Designing a nanobody against ketosteroid isomerase

The target is a ketosteroid isomerase from Bacteroidota, possibly one domain of the full protein.

Target sequence: MRDQSTIIERLIQAAYSGFNTRNINSVLSLVHPDIHWPKAFEGGYVNGRKEVETYWTRQWSEINPIVKTLAIKELEDGRVEVLVYQLVKDLEGNVIFDDNVKHIYEIRDELLFKMVIED

The site combines loops, strands and helix, with hydrophobic side chains bordered by many acidic ones. The binder is a nanobody, whose three binding loops are called CDR1, CDR2 and CDR3.

Starting binder sequence: QVQLQESGGGLVQPGGSLRLSCAASGSIENILFMGWYRQAPGKQREPVAISSKGGRTGYAEPVKGRFTISRDNAQNKVYLQMNSLKPEDTAVYYCWLLTRDPGSKSWGQGTQVTVSS

Numbering is sequential along each chain, not by an antibody scheme. Mutations are always in the binder, and target residues are marked as such. All structures and outcomes here are computed predictions, not laboratory measurements.

Q: Trial 1 changes S to A at position 52 and R to M at position 56, both in CDR2. What happens?

A: Predicted affinity falls below that of the starting design. Packing survives, but A52 loses the hydrogen bond to the backbone of target F41, and M56 loses the hydrogen bond and salt bridge to target Q86 and D119. These polar links probably matter.

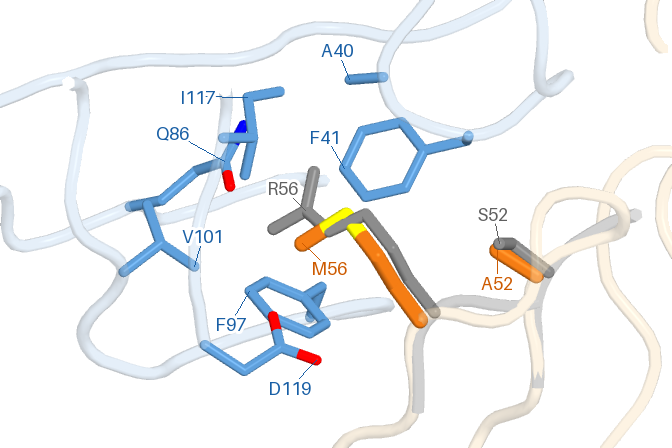
S to A at position 52 and R to M at position 56 near target F41, Q86 and D119, with old side chains gray, new ones orange and target residues blue. The close-ups each come from a single predicted structure, whose polar contacts are dashed; some don't hold up in repeat predictions, and the text doesn't count them.

Q: What comes of trial 2, K to A at position 53 in CDR2 and P to T at position 102 in CDR3?

A: Predicted binding is improved, making this the running best. A53 keeps its backbone hydrogen bond with target F41, and position 102 has no steady contact either way. Binder G103 and S104 newly reach target L91 and E92, perhaps because removing proline frees the loop.

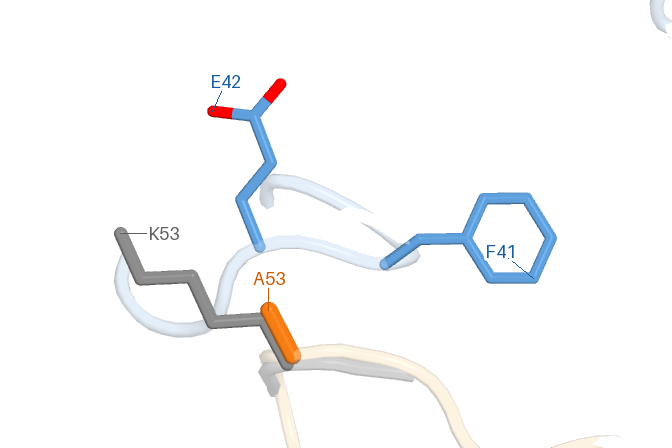
K to A at position 53 beside target F41 and E42.

Q: How does trial 3 fare, with A to I at position 53, R to K at position 100 and K to V at position 105?

A: Predicted binding is essentially unchanged, so the running best stays. I53 trades its backbone bond with target F41 for packing against target E42. K100 keeps one of arginine's salt bridges, to target E42, and V105 replaces a salt bridge to target D90 with packing and a backbone bond.

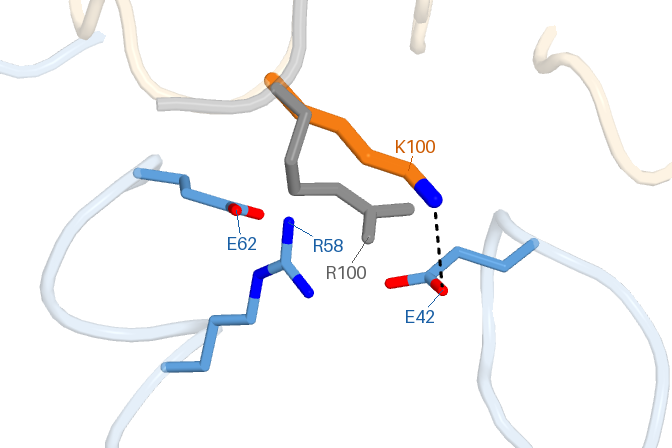
R to K at position 100 near target E42, R58 and E62.

Q: Trial 4 pairs L to N at position 32 in CDR1 with D to V at position 101 in CDR3. What follows?

A: Predicted affinity falls sharply. L32 rests against target F41, whereas polar N32 only grazes it. V101 also loses the backbone hydrogen bond to target E62, so either mutation could be responsible.

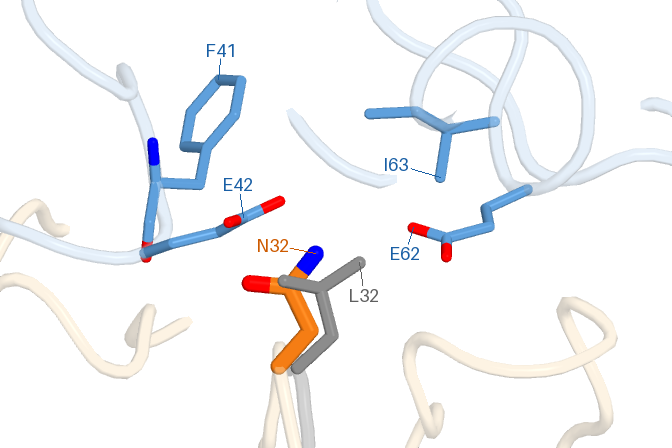
L to N at position 32 near target F41 and E42.

Q: What about trial 5, L to S at position 32, G to N at position 54 and W to A at position 96?

A: It badly underperforms in silico. N54 adds contacts, but S32 hardly reaches target F41, and A96 loses tryptophan's packing against target I96. Lost hydrophobic contact is a plausible cause.

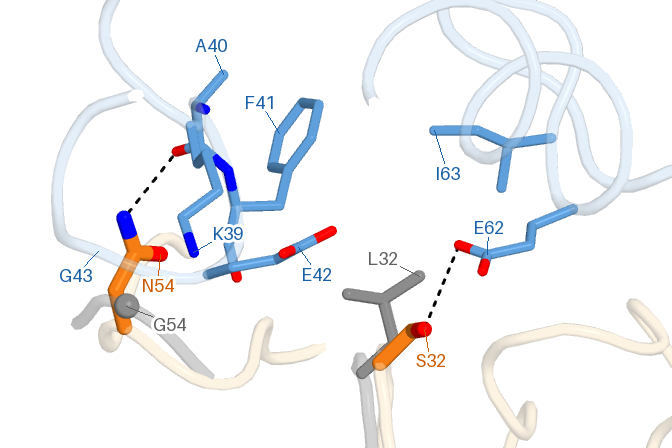
G to N at position 54 and L to S at position 32 around target F41.

Q: Trial 6 makes L to G at position 32 and D to G at position 101. What is the result?

A: Predicted binding is greatly reduced. G101 keeps the backbone bond to target E62, while G32 leaves target F41 altogether, which casts suspicion on the missing leucine.

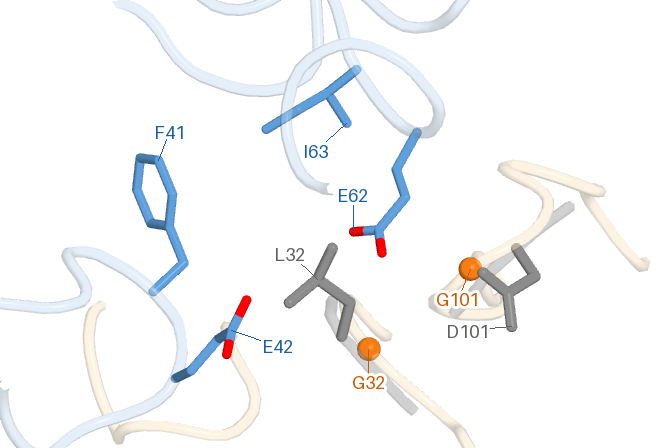
D to G at position 101 and L to G at position 32 near target F41 and E62.

Q: How do L to P at position 32 and I to V at position 50 perform in trial 7?

A: The pair is predicted to weaken binding severely. V50 in CDR2 still meets target I96 and adds target F97, but P32 only brushes target F41, again suggesting that leucine's reach matters.

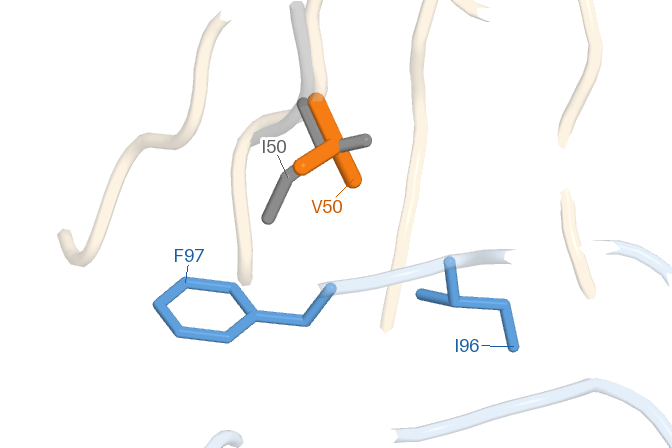
I to V at position 50 beside target I96 and F97.

Q: Trial 8 brings S to G at position 52 and D to N at position 101. What happens?

A: Predicted affinity drops steeply. Positions 52 and 32 both lose their packing against target F41, and N101 loses the backbone bond to target E62.

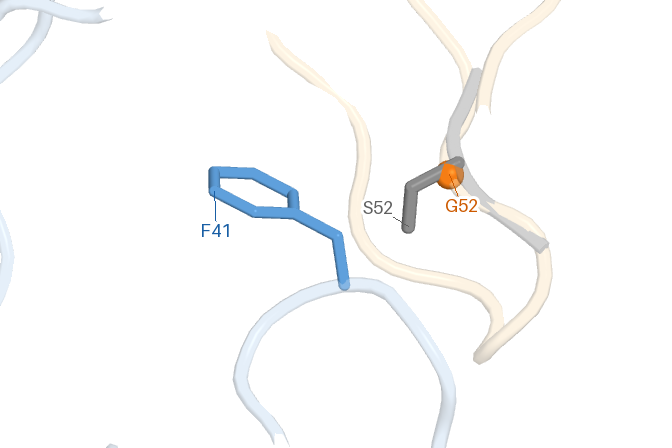
S to G at position 52 beside target F41.

Q: What does trial 9 give, with F to G at position 33, G to N at position 54 and G to S at position 103?

A: Predicted binding is much reduced, with no reliable placement of the binder. F33 in CDR1 spans target F41, I63 and I96 in the running best, so removing its ring may hollow out the interface.

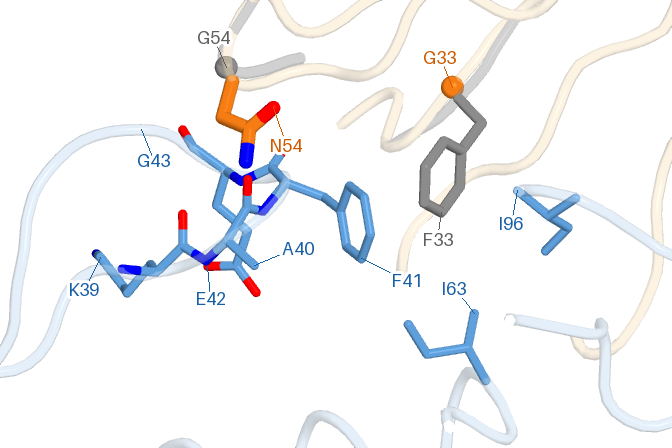
G to N at position 54 and F to G at position 33, overlaid on the earlier pose near target F41, I63 and I96.

Q: Trial 10 changes only K to T at position 105, in CDR3. What is the effect?

A: Predicted affinity rises, and T105 joins the running best. Lysine's salt bridge to target D90 and bonds to the nearby target backbone give way to packing against that aspartate and a hydrogen bond to target E92. Binder F33, Y37 and L98 gain packing, so the shorter side chain may allow a closer fit.

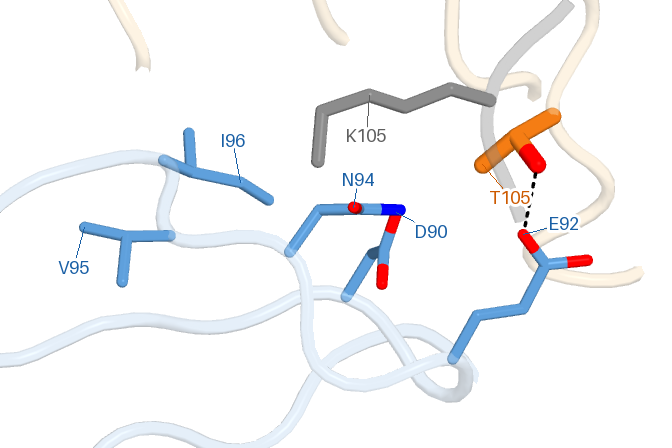
K to T at position 105 near target D90 and E92.

Q: What about trial 11, F to N at position 33, R to N at position 100 and G to Y at position 103?

A: It underperforms heavily in silico, and its binding position is uncertain. Losing the central ring and arginine's salt bridge to target E42 could both contribute.

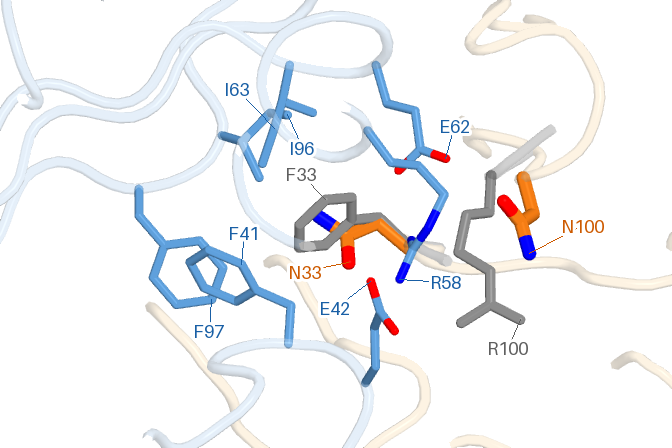
F to N at position 33 and R to N at position 100, overlaid on the earlier pose near target F41 and E42.

Q: Trial 12 combines F to Y at position 33, S to F at position 52 and L to F at position 98. How does it fare?

A: Predicted affinity falls a long way. Y33 retains only target I96, F52 gains packing but loses the hydrogen bond to target F41, and F98 shifts from target I63 and D90 to target E62. The added bulk may crowd the interface.

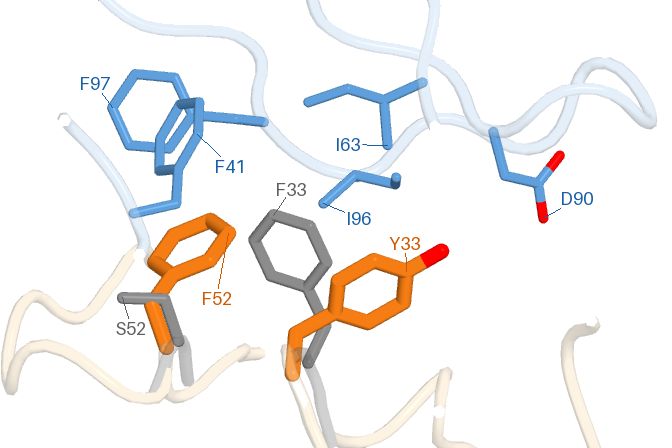
F to Y at position 33 and S to F at position 52 near target F41, I96 and F97.

Q: What follows S to D at position 52 and T to E at position 105 in trial 13?

A: Predicted binding is sharply reduced, and no dependable complex emerges. Both mutations replace hydrogen-bonding hydroxyls with negative charges, and E105 would plausibly repel target D90 and E92.

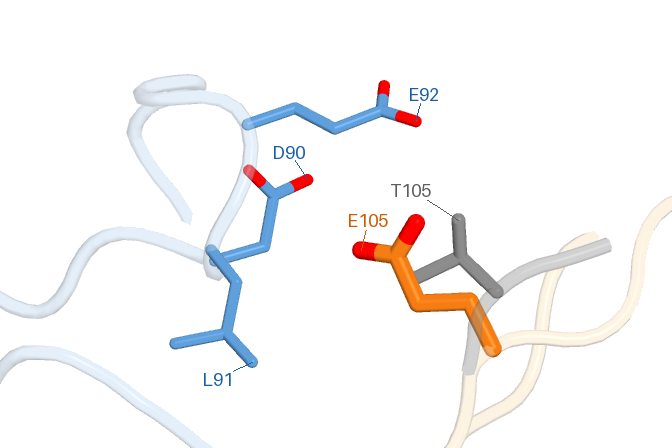
T to E at position 105 near target D90, L91 and E92.

Q: Trial 14 makes R to M at position 56 alone. What happens?

A: The mutation is predicted to weaken binding. Methionine lies against target F41 and F97 but loses the hydrogen bond to target Q86, suggesting that arginine's polar tip is useful.

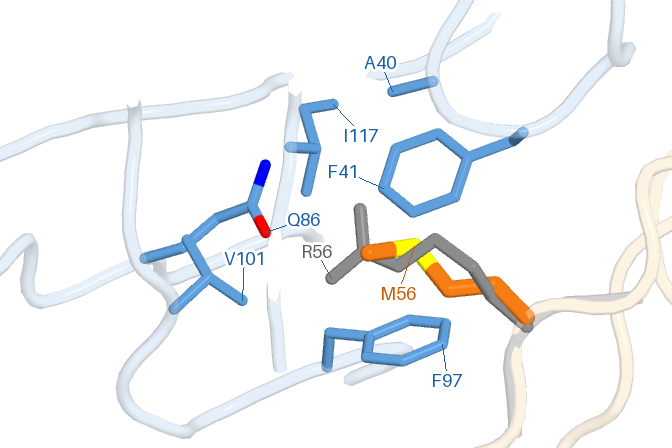
R to M at position 56 near target F41, Q86 and F97.

Q: How does trial 15 do, with F to Y at position 33, I to Y at position 50 and G to A at position 54?

A: Predicted affinity falls steeply. Y33 loses target I63 and F97, Y50 moves from target I96 to target F97, and A54 loses the backbone bond with target F41. There may be little spare room here.

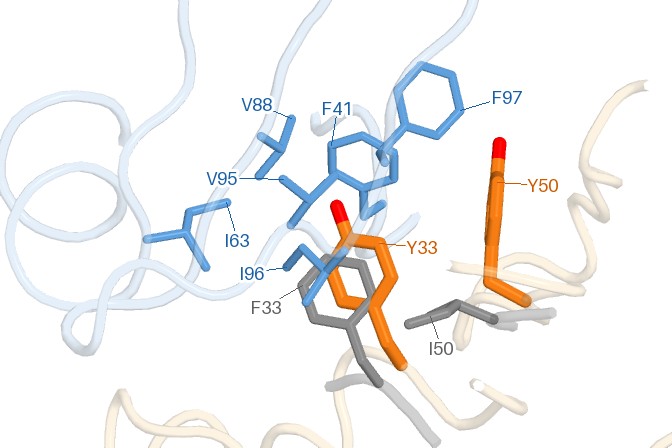
F to Y at position 33 and I to Y at position 50 near target I63, I96 and F97.

Q: What is the effect of trial 16, G to N at position 103?

A: It underperforms in silico. Neither residue makes much target contact, but binder L32, F33 and Y37 each lose packing. Glycine may permit a CDR3 shape that seats the rest better.

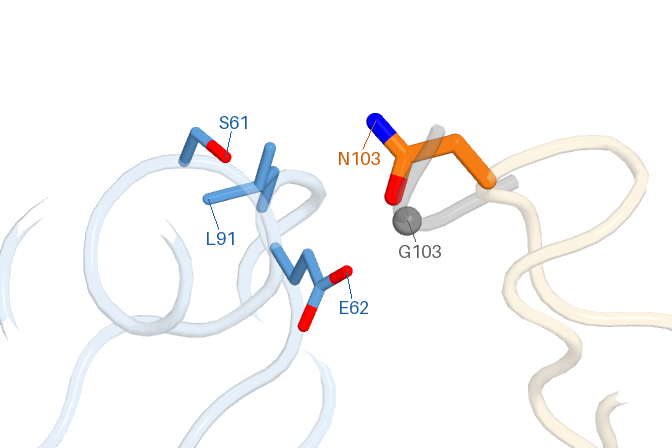
G to N at position 103 near target S61, E62 and L91.

Q: Trial 17 pairs R to Y at position 56 with G to Y at position 103. What results?

A: Predicted binding is greatly reduced, and the binder cannot be placed with confidence. Losing arginine's bond to target Q86 and glycine's flexibility are possible causes.

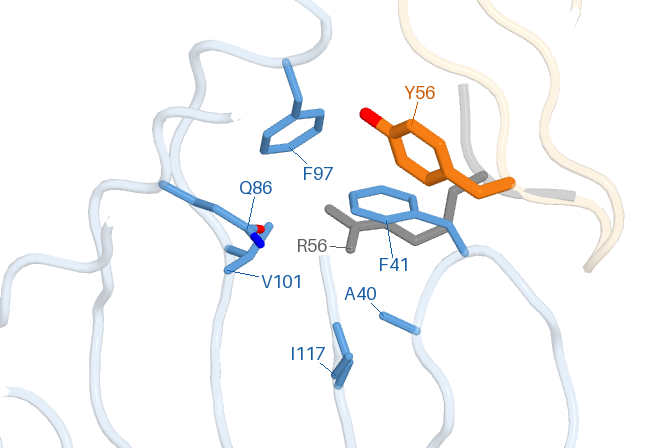
R to Y at position 56 near target F41, Q86 and F97.

Q: What about trial 18, G to Y at position 58, R to K at position 100 and D to G at position 101?

A: It outperforms in silico and becomes the running best. Where G58 in CDR2 only grazes target F97, tyrosine lies along target I96, F97, D98 and D99. K100 keeps the salt bridge to target E42, and G101 forms a backbone bond to target E62 while shedding a negative charge. The new packing probably helps, though no mutation is isolated.

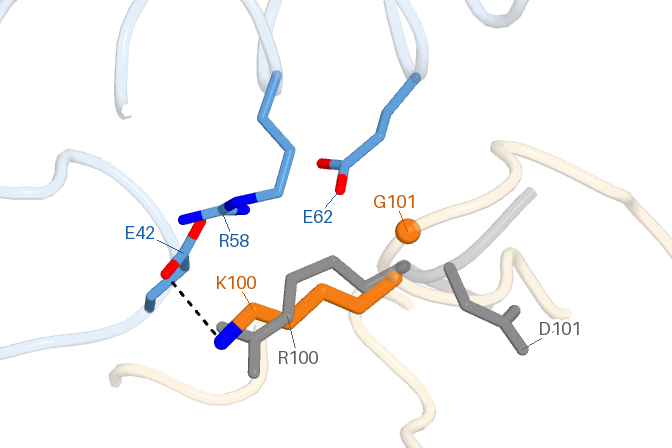
R to K at position 100 and D to G at position 101 near target E42, R58 and E62.

Q: Trial 19 changes F to R at position 33. What happens?

A: Predicted affinity falls drastically, leaving no trustworthy binding arrangement. A charged side chain probably suits the hydrophobic patch of target F41, I63 and I96 far less than phenylalanine does.

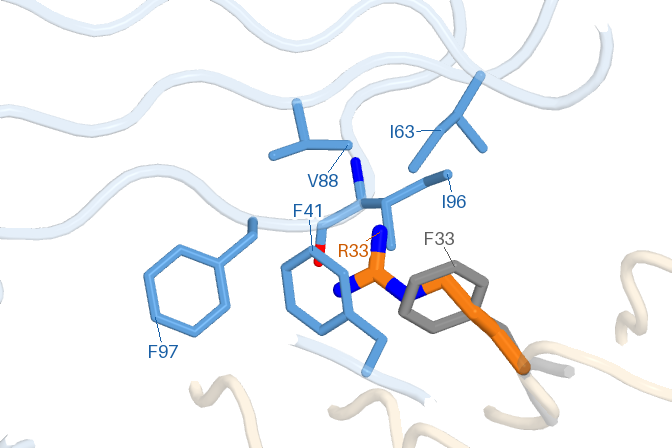
F to R at position 33, overlaid on the earlier pose near target F41, I63 and I96.

The best design overall comes from trial 18 and carries A53, Y58, K100, G101, T102 and T105. Its predicted binding is greatly improved over the start, and its interface is modelled with confidence.

Final binder sequence: QVQLQESGGGLVQPGGSLRLSCAASGSIENILFMGWYRQAPGKQREPVAISSAGGRTYYAEPVKGRFTISRDNAQNKVYLQMNSLKPEDTAVYYCWLLTKGTGSTSWGQGTQVTVSS

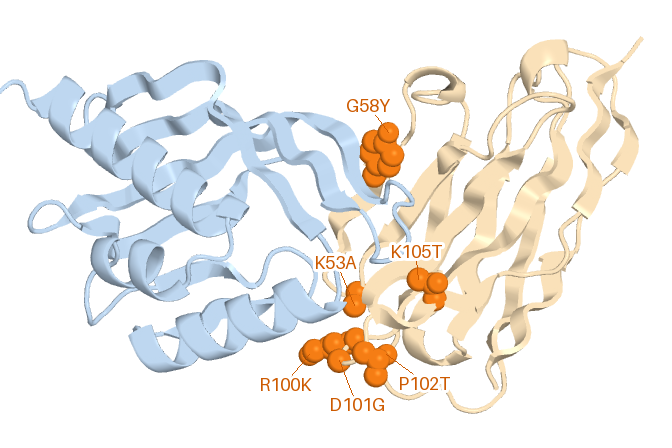
The final complex, with the target pale blue, the binder pale orange and side chains that differ from the start as orange spheres.

The predictions favor close hydrophobic cover of target F41, I63 and I96, supplied by binder F33 with L32, I50, W96 and L98. Every trial replacing L32 or F33 fares much worse, although only F33 is changed alone. In CDR2, they favor small residues at positions 52 and 54 beside target F41, arginine at 56 to reach target Q86, and probably tyrosine at 58 along the target strand.

In CDR3, the favored pattern is a positive charge at position 100 facing target E42, glycine at 103, and a short, neutral, polar threonine at 105. The predictions argue against shrinking or enlarging the central hydrophobic residues, putting charge at position 33, or adding acidic side chains near the site's acidic border.